# Substitutions in a minibinder against a Hyphomicrobiales hemin receptor

The binder covers a largely helical surface of a hemin receptor from Hyphomicrobiales, where aromatic and aliphatic side chains lie among charged ones. The binder has 82 residues and meets this surface with two helices and an acidic loop. Every structure and statement about binding here comes from computational prediction, not measurement.

Target sequence: MPKRTPPAGVGPHNGRELEMMLRGDKPMALFSAEPGMDTEDVGDAHFKPFVDEGRILKFSHIDPGTSVEERRYCLPTEEWRCKLSLLIARLCRSGEAFDVFTSNDLARLEGTLLGYPKESVEAFIAHAASLKMLNSKTD

Starting binder sequence: GTATLYVRYKENGETEVIKLTLDPEDINPSGIIRAILDSEDLSNKEQLIALKAFMKQFMGLEDDDDDDEDGEIESIEIVENN

Predicted structure:
Amino acid sequence: MPKRTPPAGVGPHNGRELEMMLRGDKPMALFSAEPGMDTEDVGDAHFKPFVDEGRILKFSHIDPGTSVEERRYCLPTEEWRCKLSLLIARLCRSGEAFDVFTSNDLARLEGTLLGYPKESVEAFIAHAASLKMLNSKTD
Amino acid sequence: GTATLYVRYKENGETEVIKLTLDPEDINPSGIIRAILDSEDLSNKEQLIALKAFMKQFMGLEDDDDDDEDGEIESIEIVENN
């Protein structure tokens, strides 16, 4: 059976990111906004008042190739997580990250930054590998 | 007083060393990561290797290293300089 789904918009934190961050249970959240998506569909609609108050920091980056906006939010003491996540994203786009990290390594790093427990990240990795095997057999 | 982070890794069959000077106040997990991220002296690859080494040793990150590949982390140390 699938365990908690880890990072990047499909994990057990999905839909609960703001409340968890305000409680101190989640250090960082990441949202991807495609061009033309409403904030309600992206999932970060209610972050703005807390960013304005300084209770949550926001870092935005628009991928020049896809026009997707990655919005990163962190607790004020967790800024290093957003800086690290931004560096990794940049070096993934250049390909340089794959000189040092496998795709699974990057999933582990991202899950750790987002505050997922190790077991959730490993379950996600195992589940994704299982889906690839099933999809290959249907061809 | 300063401190030095040393990361040793395998590259082309040889051991390479990354050195990063730290303020003693920054010898804590977030401080060390910020120092690696903010360094103007490290190449992109060196930053990634140092981050990987630190995350494995002190943050419990696991990786998929299979054998003696380029970039394999051999050690990470912090040495205070007086």
């Amino acid at each position: 059976m699938p365990k908690r789904t880890p990072p990047a918009g499909v994990g057990p934190h999905n839909g609960r990111e703001l409340e968890m961050m305000l409680r101190g249970d989640k250090p960082m959240a990441l949202f991807s906004a495609e061009p033309g998506m409403d904030t309600e569909d992206v999932g970060d609609a209610h972050f703005k008042p807390f960013v304005d108050e300084g209770r949550i920091l926001k870092f935005s980056h628009i991928d020049p190739g896809t026009s997707v906006e990655e919005r990163r939010y962190c607790l004020p003491t967790e800024e290093w997580r957003c800086k690290l996540s931004l560096l990794i994203a940049r070096l993934c786009r250049s390909g340089e990250a794959f000189d040092v990290f496998t795709s699974n390594d990057l999933a582990r790093l991202e899950g750790t930054l987002l505050g997922y427990p190790k077991e959730s990240v490993e379950a996600f990795i195992a589940h994704a590998a299982s889906l690839k095997m099933l999809n290959s057999k249907t061809d | 007083g300063t401190a030095t982070l040393y990361v040793r890794y395998k590259e082309n069959g040889e051991t390479e060393v990354i050195k990063l000077t730290l303020d003693p106040e920054d010898i804590n997990p977030s401080g060390i990561i910020r120092a690696i991220l903010d360094s103007e002296d490290l190449s992109n690859k060196e930053q990634l290797i140092a981050l990987k080494a630190f995350m494995k040793q002190f943050m419990g990150l696991e990786d998929d290293d299979d054998d003696d590949e380029d970039g394999e982390i051999e050690s990470i140390e912090i040495v205070e300089n007086n």

Initially, the binder's first helix lies against target Trp80, Lys83, Leu84 and Leu87. Its second helix covers target Leu84, Leu91, Glu96, Val100, Phe101 and Leu109, and the following loop reaches target Asp105 and Arg108. Each mutant carries one binder substitution and is compared with the baseline, the best design up to that point.

## 1. p.Asp67Ile

Versus the baseline, the p.Asp67Ile mutant is probably an equally good binder in the predictions. Neither aspartate nor isoleucine at this loop position holds a lasting contact with the target, which may explain the tolerance. Binder Met59 gains contact with target Trp80, without evident benefit. The starting design remains the baseline.

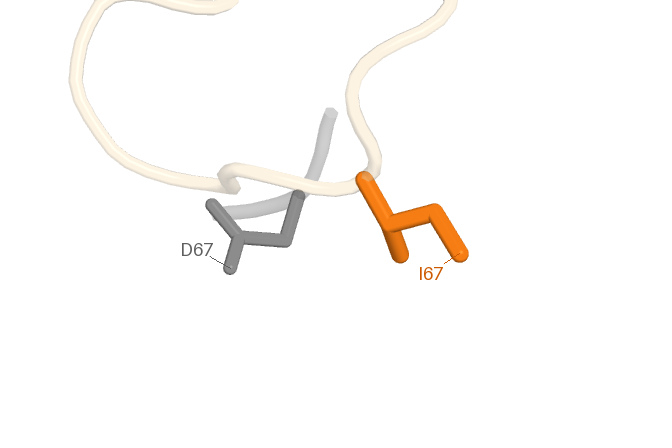
Close-up of p.Asp67Ile, with the old side chain gray and the new one orange; target residues, blue in these views, are too distant to appear here. In every panel, a dashed line is a polar contact in that particular model; some don't hold up in repeat predictions, and the text doesn't count them.

## 2. p.Glu62Tyr

The binder with p.Glu62Tyr is predicted to underperform the baseline by a wide margin. Loop residue Glu62 sits near the similarly charged target Glu122. Tyrosine removes that pairing but only grazes target Arg108 and Glu122, while binder Asp64 loses its backbone hydrogen bond to target Asp105, and binder Leu37 and Asn44 lose contacts. The bulky ring may unsettle the loop. Glu62 is kept.

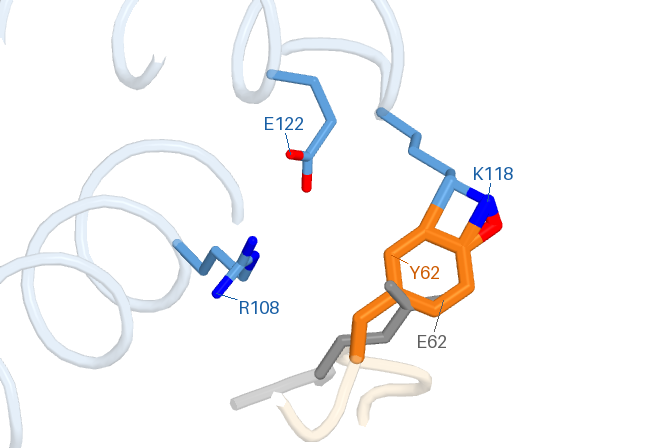
Close-up of p.Glu62Tyr with target Arg108, Lys118 and Glu122.

## 3. p.Asp63Ser

With p.Asp63Ser, predicted affinity for the target improves. Loop residue Asp63 places a negative charge near target Asp105, whereas the small, neutral serine only brushes Asp105 and Arg108. Relief of repulsion is the likely benefit. Binder Met59 also gains contact with target Trp80, but that brought no advantage in mutant 1. This mutant becomes the baseline.

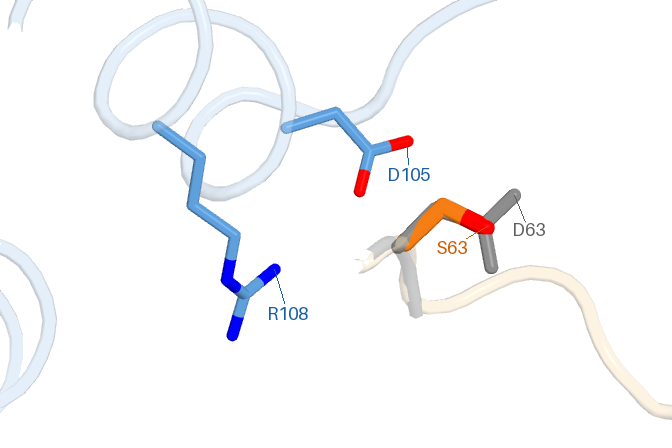
Close-up of p.Asp63Ser with target Asp105 and Arg108.

## 4. p.Leu51Met

Computed binding strength for the p.Leu51Met mutant seems far lower than for the baseline. Leu51, in the second helix, rests against target Leu84, and methionine extends to Leu87 and Ile88 as well. However, binder Lys52 loses its salt bridge to target Asp105, and binder Met59 and Leu61 lose nonpolar contacts. The longer side chain may seat the helix less well. Leu51 stays.

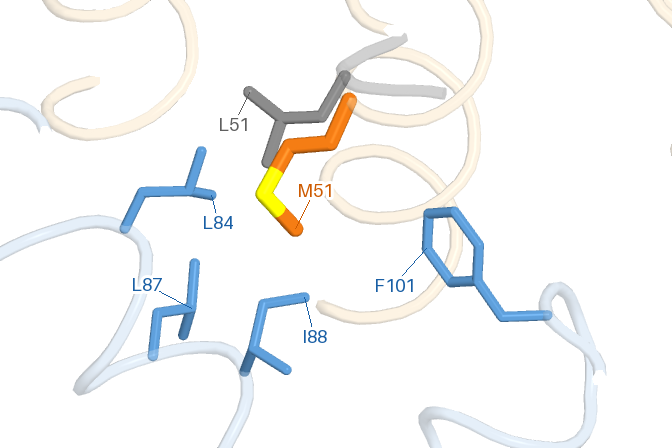
Close-up of p.Leu51Met with target Leu84, Leu87, Ile88 and Phe101.

## 5. p.Lys52Ile

Against the baseline, the p.Lys52Ile mutant is predicted to be much the weaker binder. From the second helix, Lys52 lies along target Val100 and Phe101, hydrogen-bonds to the Val100 backbone and forms a salt bridge with Asp105. Isoleucine can supply neither polar interaction, a plausible cause, although the mutant cannot be placed reliably on the target. It is discarded.

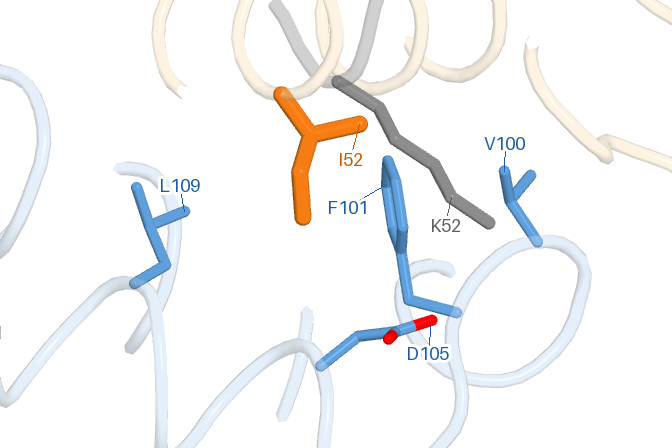
Close-up of p.Lys52Ile with target Val100, Phe101, Asp105 and Leu109.

## 6. p.Leu51Glu

The binder with p.Leu51Glu falls far short of the baseline in the predictions. Glutamate still touches target Leu84, but brings a charge to a nonpolar patch, probably at a cost in lost hydration. Binder Phe54, Met59 and Leu61 gain contacts, while the salt bridge from binder Lys52 to target Asp105 disappears. Leucine is retained.

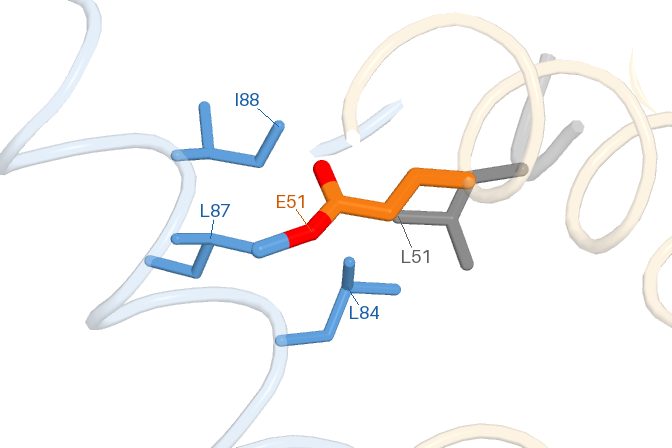
Close-up of p.Leu51Glu with target Leu84, Leu87 and Ile88.

## 7. p.Lys45Pro

With p.Lys45Pro, predicted affinity worsens sharply. Lys45, early in the second helix, only skims target Val100, and proline makes no lasting contact. Neighboring binder Asn44 loses its packing against target Leu91 and Glu96, and the Lys52 salt bridge is lost. Proline restricts the backbone and may distort this end of the helix. The baseline is unchanged.

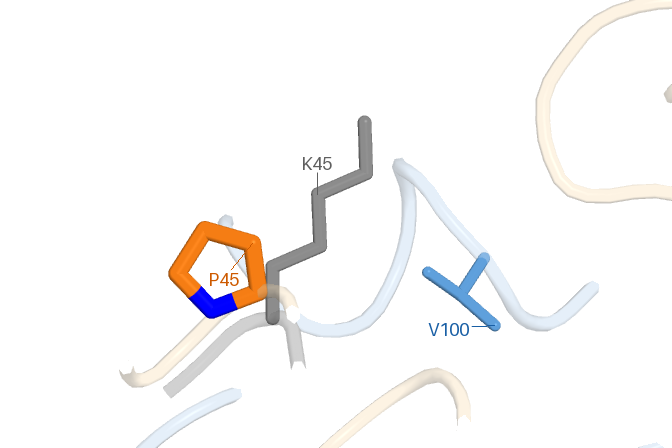
Close-up of p.Lys45Pro with target Val100.

## 8. p.Leu61Asp

Modelled binding strength for the p.Leu61Asp mutant appears far below that of the baseline. Loop residue Leu61 nestles against target Arg108 and Leu109, whereas aspartate does not settle against the target. Binder Asp64 also loses hydrogen bonds to target Thr102 and Asp105, suggesting that the leucine is a nonpolar anchor for the loop. Leu61 stays.

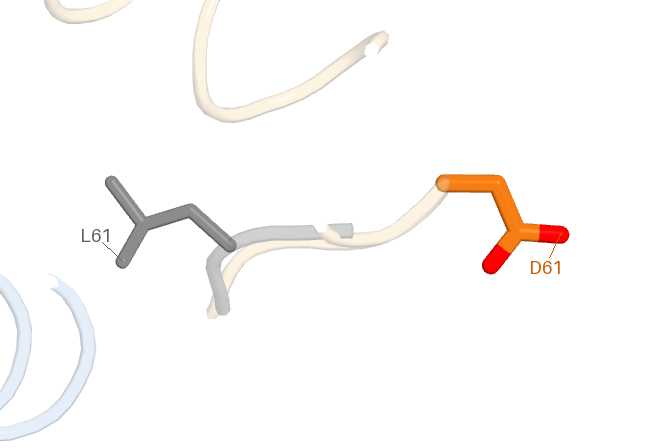
Close-up of p.Leu61Asp, with the old binder superimposed on the new pose and no target residue near enough to draw.

## 9. p.Leu48Ala

Versus the baseline, the p.Leu48Ala mutant is predicted to be the stronger binder. Leu48, in the second helix, contacts target Leu91, Val100 and Phe101, while alanine reaches only Val100. In the first helix, binder Pro29 replaces Ser30 against target Trp80, and Ile33 gains target Lys83 and Leu84, although Leu37 loses Leu84.

A smaller side chain may let the helices settle more favorably. The salt bridge from binder Lys52 to target Asp105 is also lost, so its loss alone is unlikely to explain the earlier setbacks. The new baseline carries p.Asp63Ser + p.Leu48Ala.

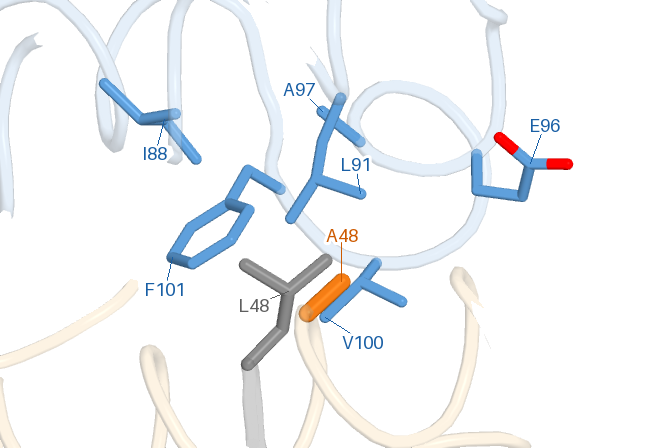
Close-up of p.Leu48Ala with target Ile88, Leu91, Glu96, Ala97, Val100 and Phe101.

## 10. p.Ala48Met

The binder with p.Ala48Met is expected to underperform the baseline greatly. Methionine reaches beyond target Val100 to Leu91, Glu96, Ala97 and Phe101. Meanwhile, the first helix partly reverts to its earlier contacts, and binder Asn44 loses a hydrogen bond to target Arg90. Bulk here seems to compromise the fit elsewhere. Ala48 is kept.

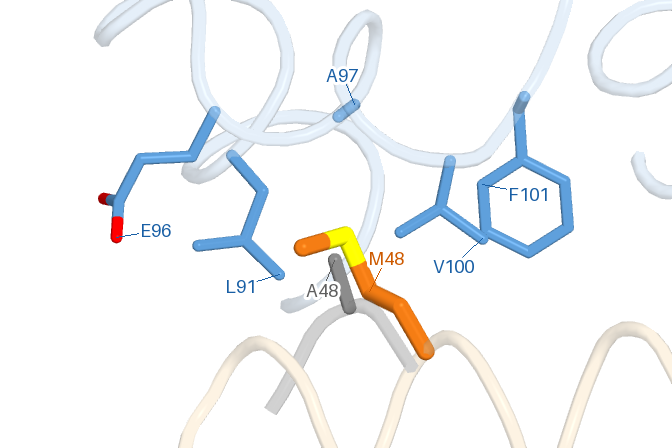
Close-up of p.Ala48Met with target Leu91, Glu96, Ala97, Val100 and Phe101.

## 11. p.Leu61Glu

With p.Leu61Glu, computed affinity drops steeply. In the current baseline, Leu61 rests against target Thr112. Glutamate keeps that contact and adds a hydrogen bond, but binder Ile33 loses target Trp80 and binder Met55 loses target Phe101. As with aspartate, an acidic group seems a poor replacement for the nonpolar anchor. The substitution is dropped.

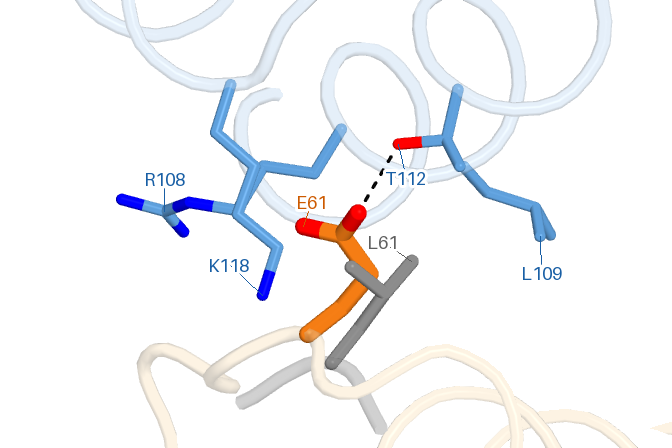
Close-up of p.Leu61Glu with target Arg108, Leu109, Thr112 and Lys118.

## 12. p.Ala48Phe

Predicted binding strength for the p.Ala48Phe mutant is far lower than for the baseline. Alanine fits against target Val100, whereas phenylalanine yields no dependable binding arrangement. Crowding is the likely reason, consistent with alanine also surpassing leucine and methionine. Ala48 remains.

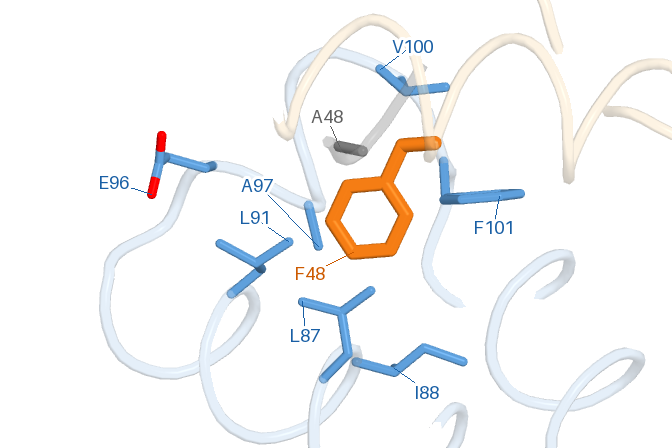
Close-up of p.Ala48Phe with target Leu91, Val100, Phe101 and their neighbors.

## 13. p.Lys52Met

Relative to the baseline, the p.Lys52Met mutant is predicted to be a much weaker binder, and its placement on the target is uncertain. Methionine resembles the nonpolar stem with which Lys52 covers target Val100 and Phe101, but lacks the amino group that bonds to the Val100 backbone. Since the baseline already lacks the salt bridge, this hydrogen bond looks like the important loss. Lys52 stays.

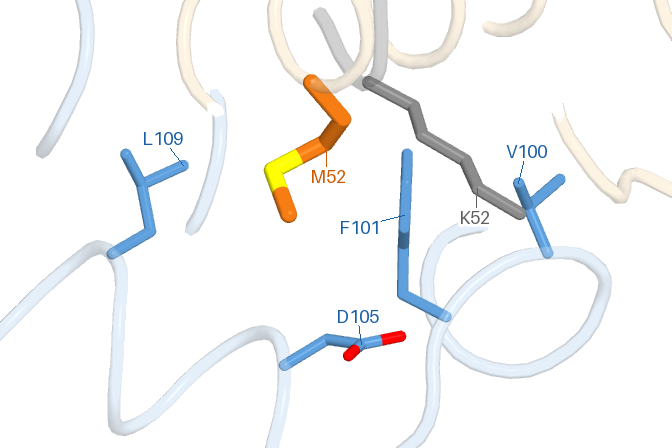
Close-up of p.Lys52Met with target Val100, Phe101, Asp105 and Leu109.

## 14. p.Ile33Thr

The binder with p.Ile33Thr roughly matches the baseline in predicted binding. Ile33, in the first helix, contacts target Trp80, Lys83 and Leu84, and threonine keeps Trp80 and Leu84. Both side chains branch at the beta carbon, and that shared shape may be sufficient. With no clear gain, Ile33 is retained.

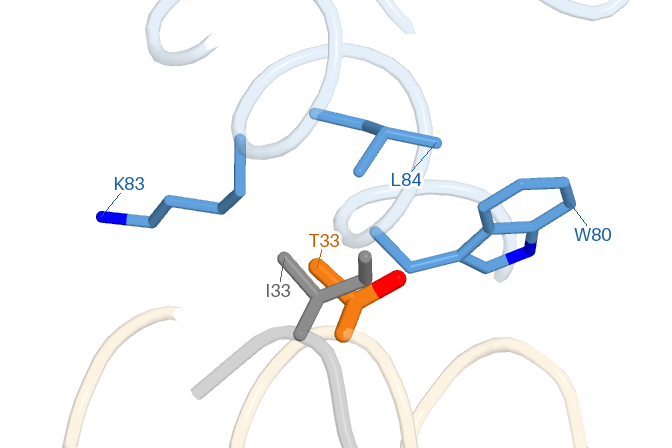
Close-up of p.Ile33Thr with target Trp80, Lys83 and Leu84.

## 15. p.Asn44Asp

With p.Asn44Asp, predicted affinity worsens. At the start of the second helix, Asn44 hydrogen-bonds to target Arg90 and Glu96 and lies against Leu91. Aspartate instead touches Leu87 and forms a salt bridge with Arg90, and the binder moves, losing contacts from Pro29 and Ile33. A neutral amide can partner both the basic and the acidic residue, whereas a carboxylate probably repels Glu96. Asn44 is kept.

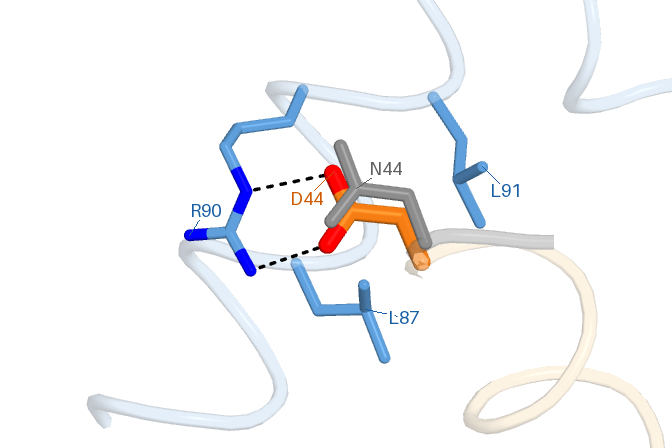
Close-up of p.Asn44Asp with target Leu87, Arg90 and Leu91, the old binder superimposed on the new pose.

## 16. p.Lys52Leu

Modelled binding strength for the p.Lys52Leu mutant seems lower than for the baseline. Leucine contacts target Phe101, Asp105 and Leu109 but gives up Val100 and its backbone hydrogen bond. The binder repositions, gaining a salt bridge from Asp38 to target Lys83 but losing contacts from Pro29 and Ile33. Though milder than with isoleucine or methionine, the decline again points to the lysine's amino group. The baseline stands.

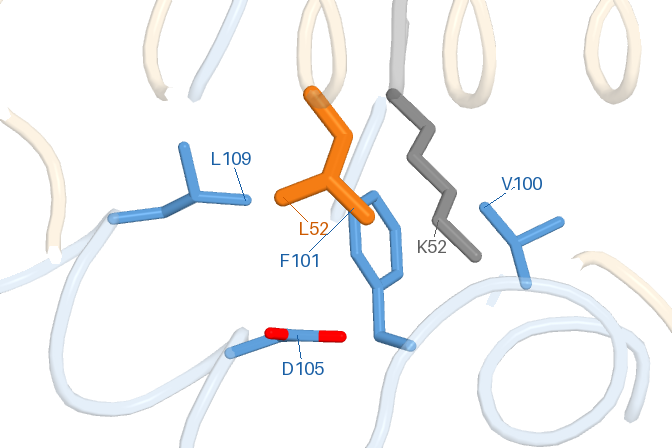
Close-up of p.Lys52Leu with target Val100, Phe101, Asp105 and Leu109.

## 17. p.Ile33Met

Versus the baseline, the p.Ile33Met mutant is expected to bind far more weakly. Methionine keeps target Leu84 but loses Trp80 and Lys83. Given the tolerance of threonine, a compact, branched shape appears to matter more here than hydrophobicity alone. Ile33 stays.

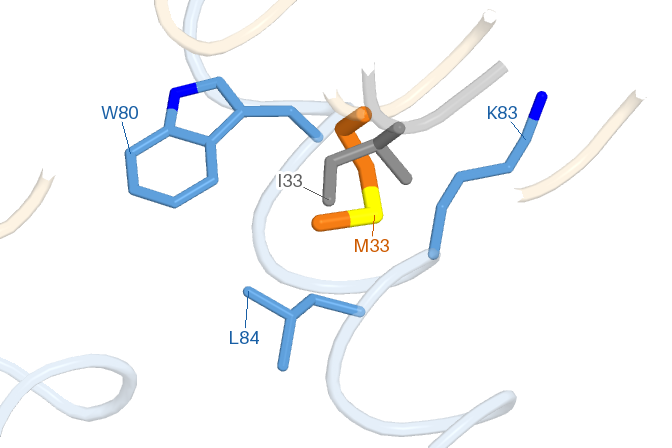
Close-up of p.Ile33Met with target Trp80, Lys83 and Leu84.

## 18. p.Leu37Gly

The binder with p.Leu37Gly is predicted to be about level with the baseline. Leu37, in the first helix, lies against target Lys83 and Leu87. Glycine gives up this packing, but its backbone hydrogen-bonds to target Arg90 while binder Asn44 loses that partner. Binder Gln47 gains contact with target Leu91, and these changes may offset one another. The substitution is not adopted.

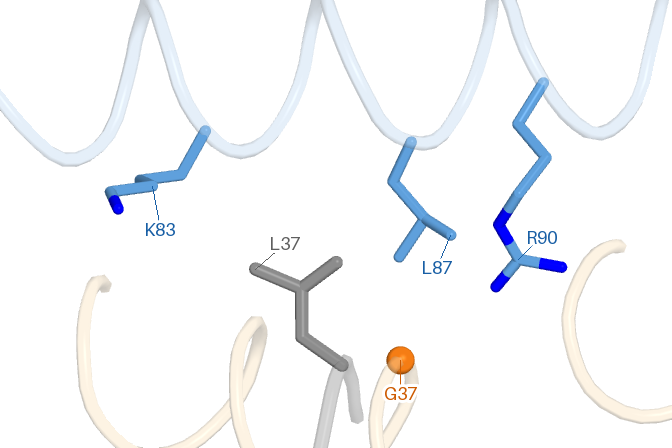
Close-up of p.Leu37Gly with target Lys83, Leu87 and Arg90.

## Resulting design and target preferences

The best design overall is mutant 9, p.Asp63Ser + p.Leu48Ala. It is predicted to bind far better than the starting design, and its interface is modelled with confidence.

Final binder sequence: GTATLYVRYKENGETEVIKLTLDPEDINPSGIIRAILDSEDLSNKEQAIALKAFMKQFMGLESDDDDDEDGEIESIEIVENN

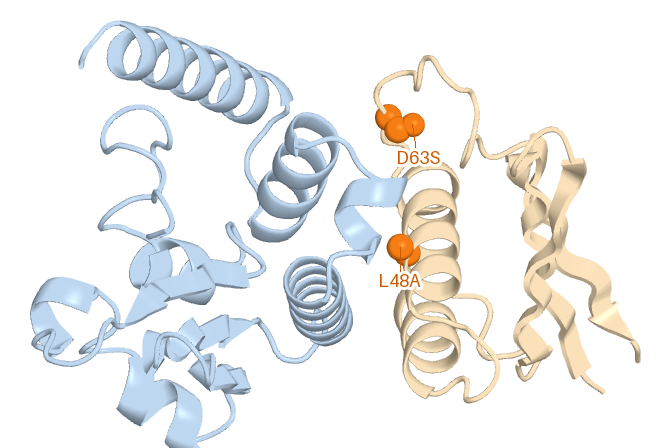
The final complex, with the target pale blue, the binder pale orange and the side chains that differ from the start as orange spheres.

The predictions favor a binder that covers the target's nonpolar surface with side chains of suitable shape. Position 33 suits a compact, branched residue against target Trp80 and Leu84, and position 51 suits leucine against target Leu84, Leu87 and Ile88. Position 48 does best with a small residue, alanine, facing target Val100. Binder Pro29, Phe54, Met55 and Met59 extend the cover over target Trp80, Phe101, Leu109 and Leu113, although none was varied. Positions 37 and 67 tolerate the substitutions tried.

The favored polar contacts are lysine at 52, bonded to the backbone of target Val100, and asparagine at 44, bridging target Arg90 and Glu96. In the loop, the predictions prefer leucine at 61 against target Thr112 and neutral serine at 63 near target Asp105, alongside the unvaried Asp64, which pairs with target Arg108. They disfavor bulk at 48, methionine at 33 or 51, nonpolar replacements at 52, acidic residues at 44, 51, 61 or 63, proline at 45 and tyrosine at 62.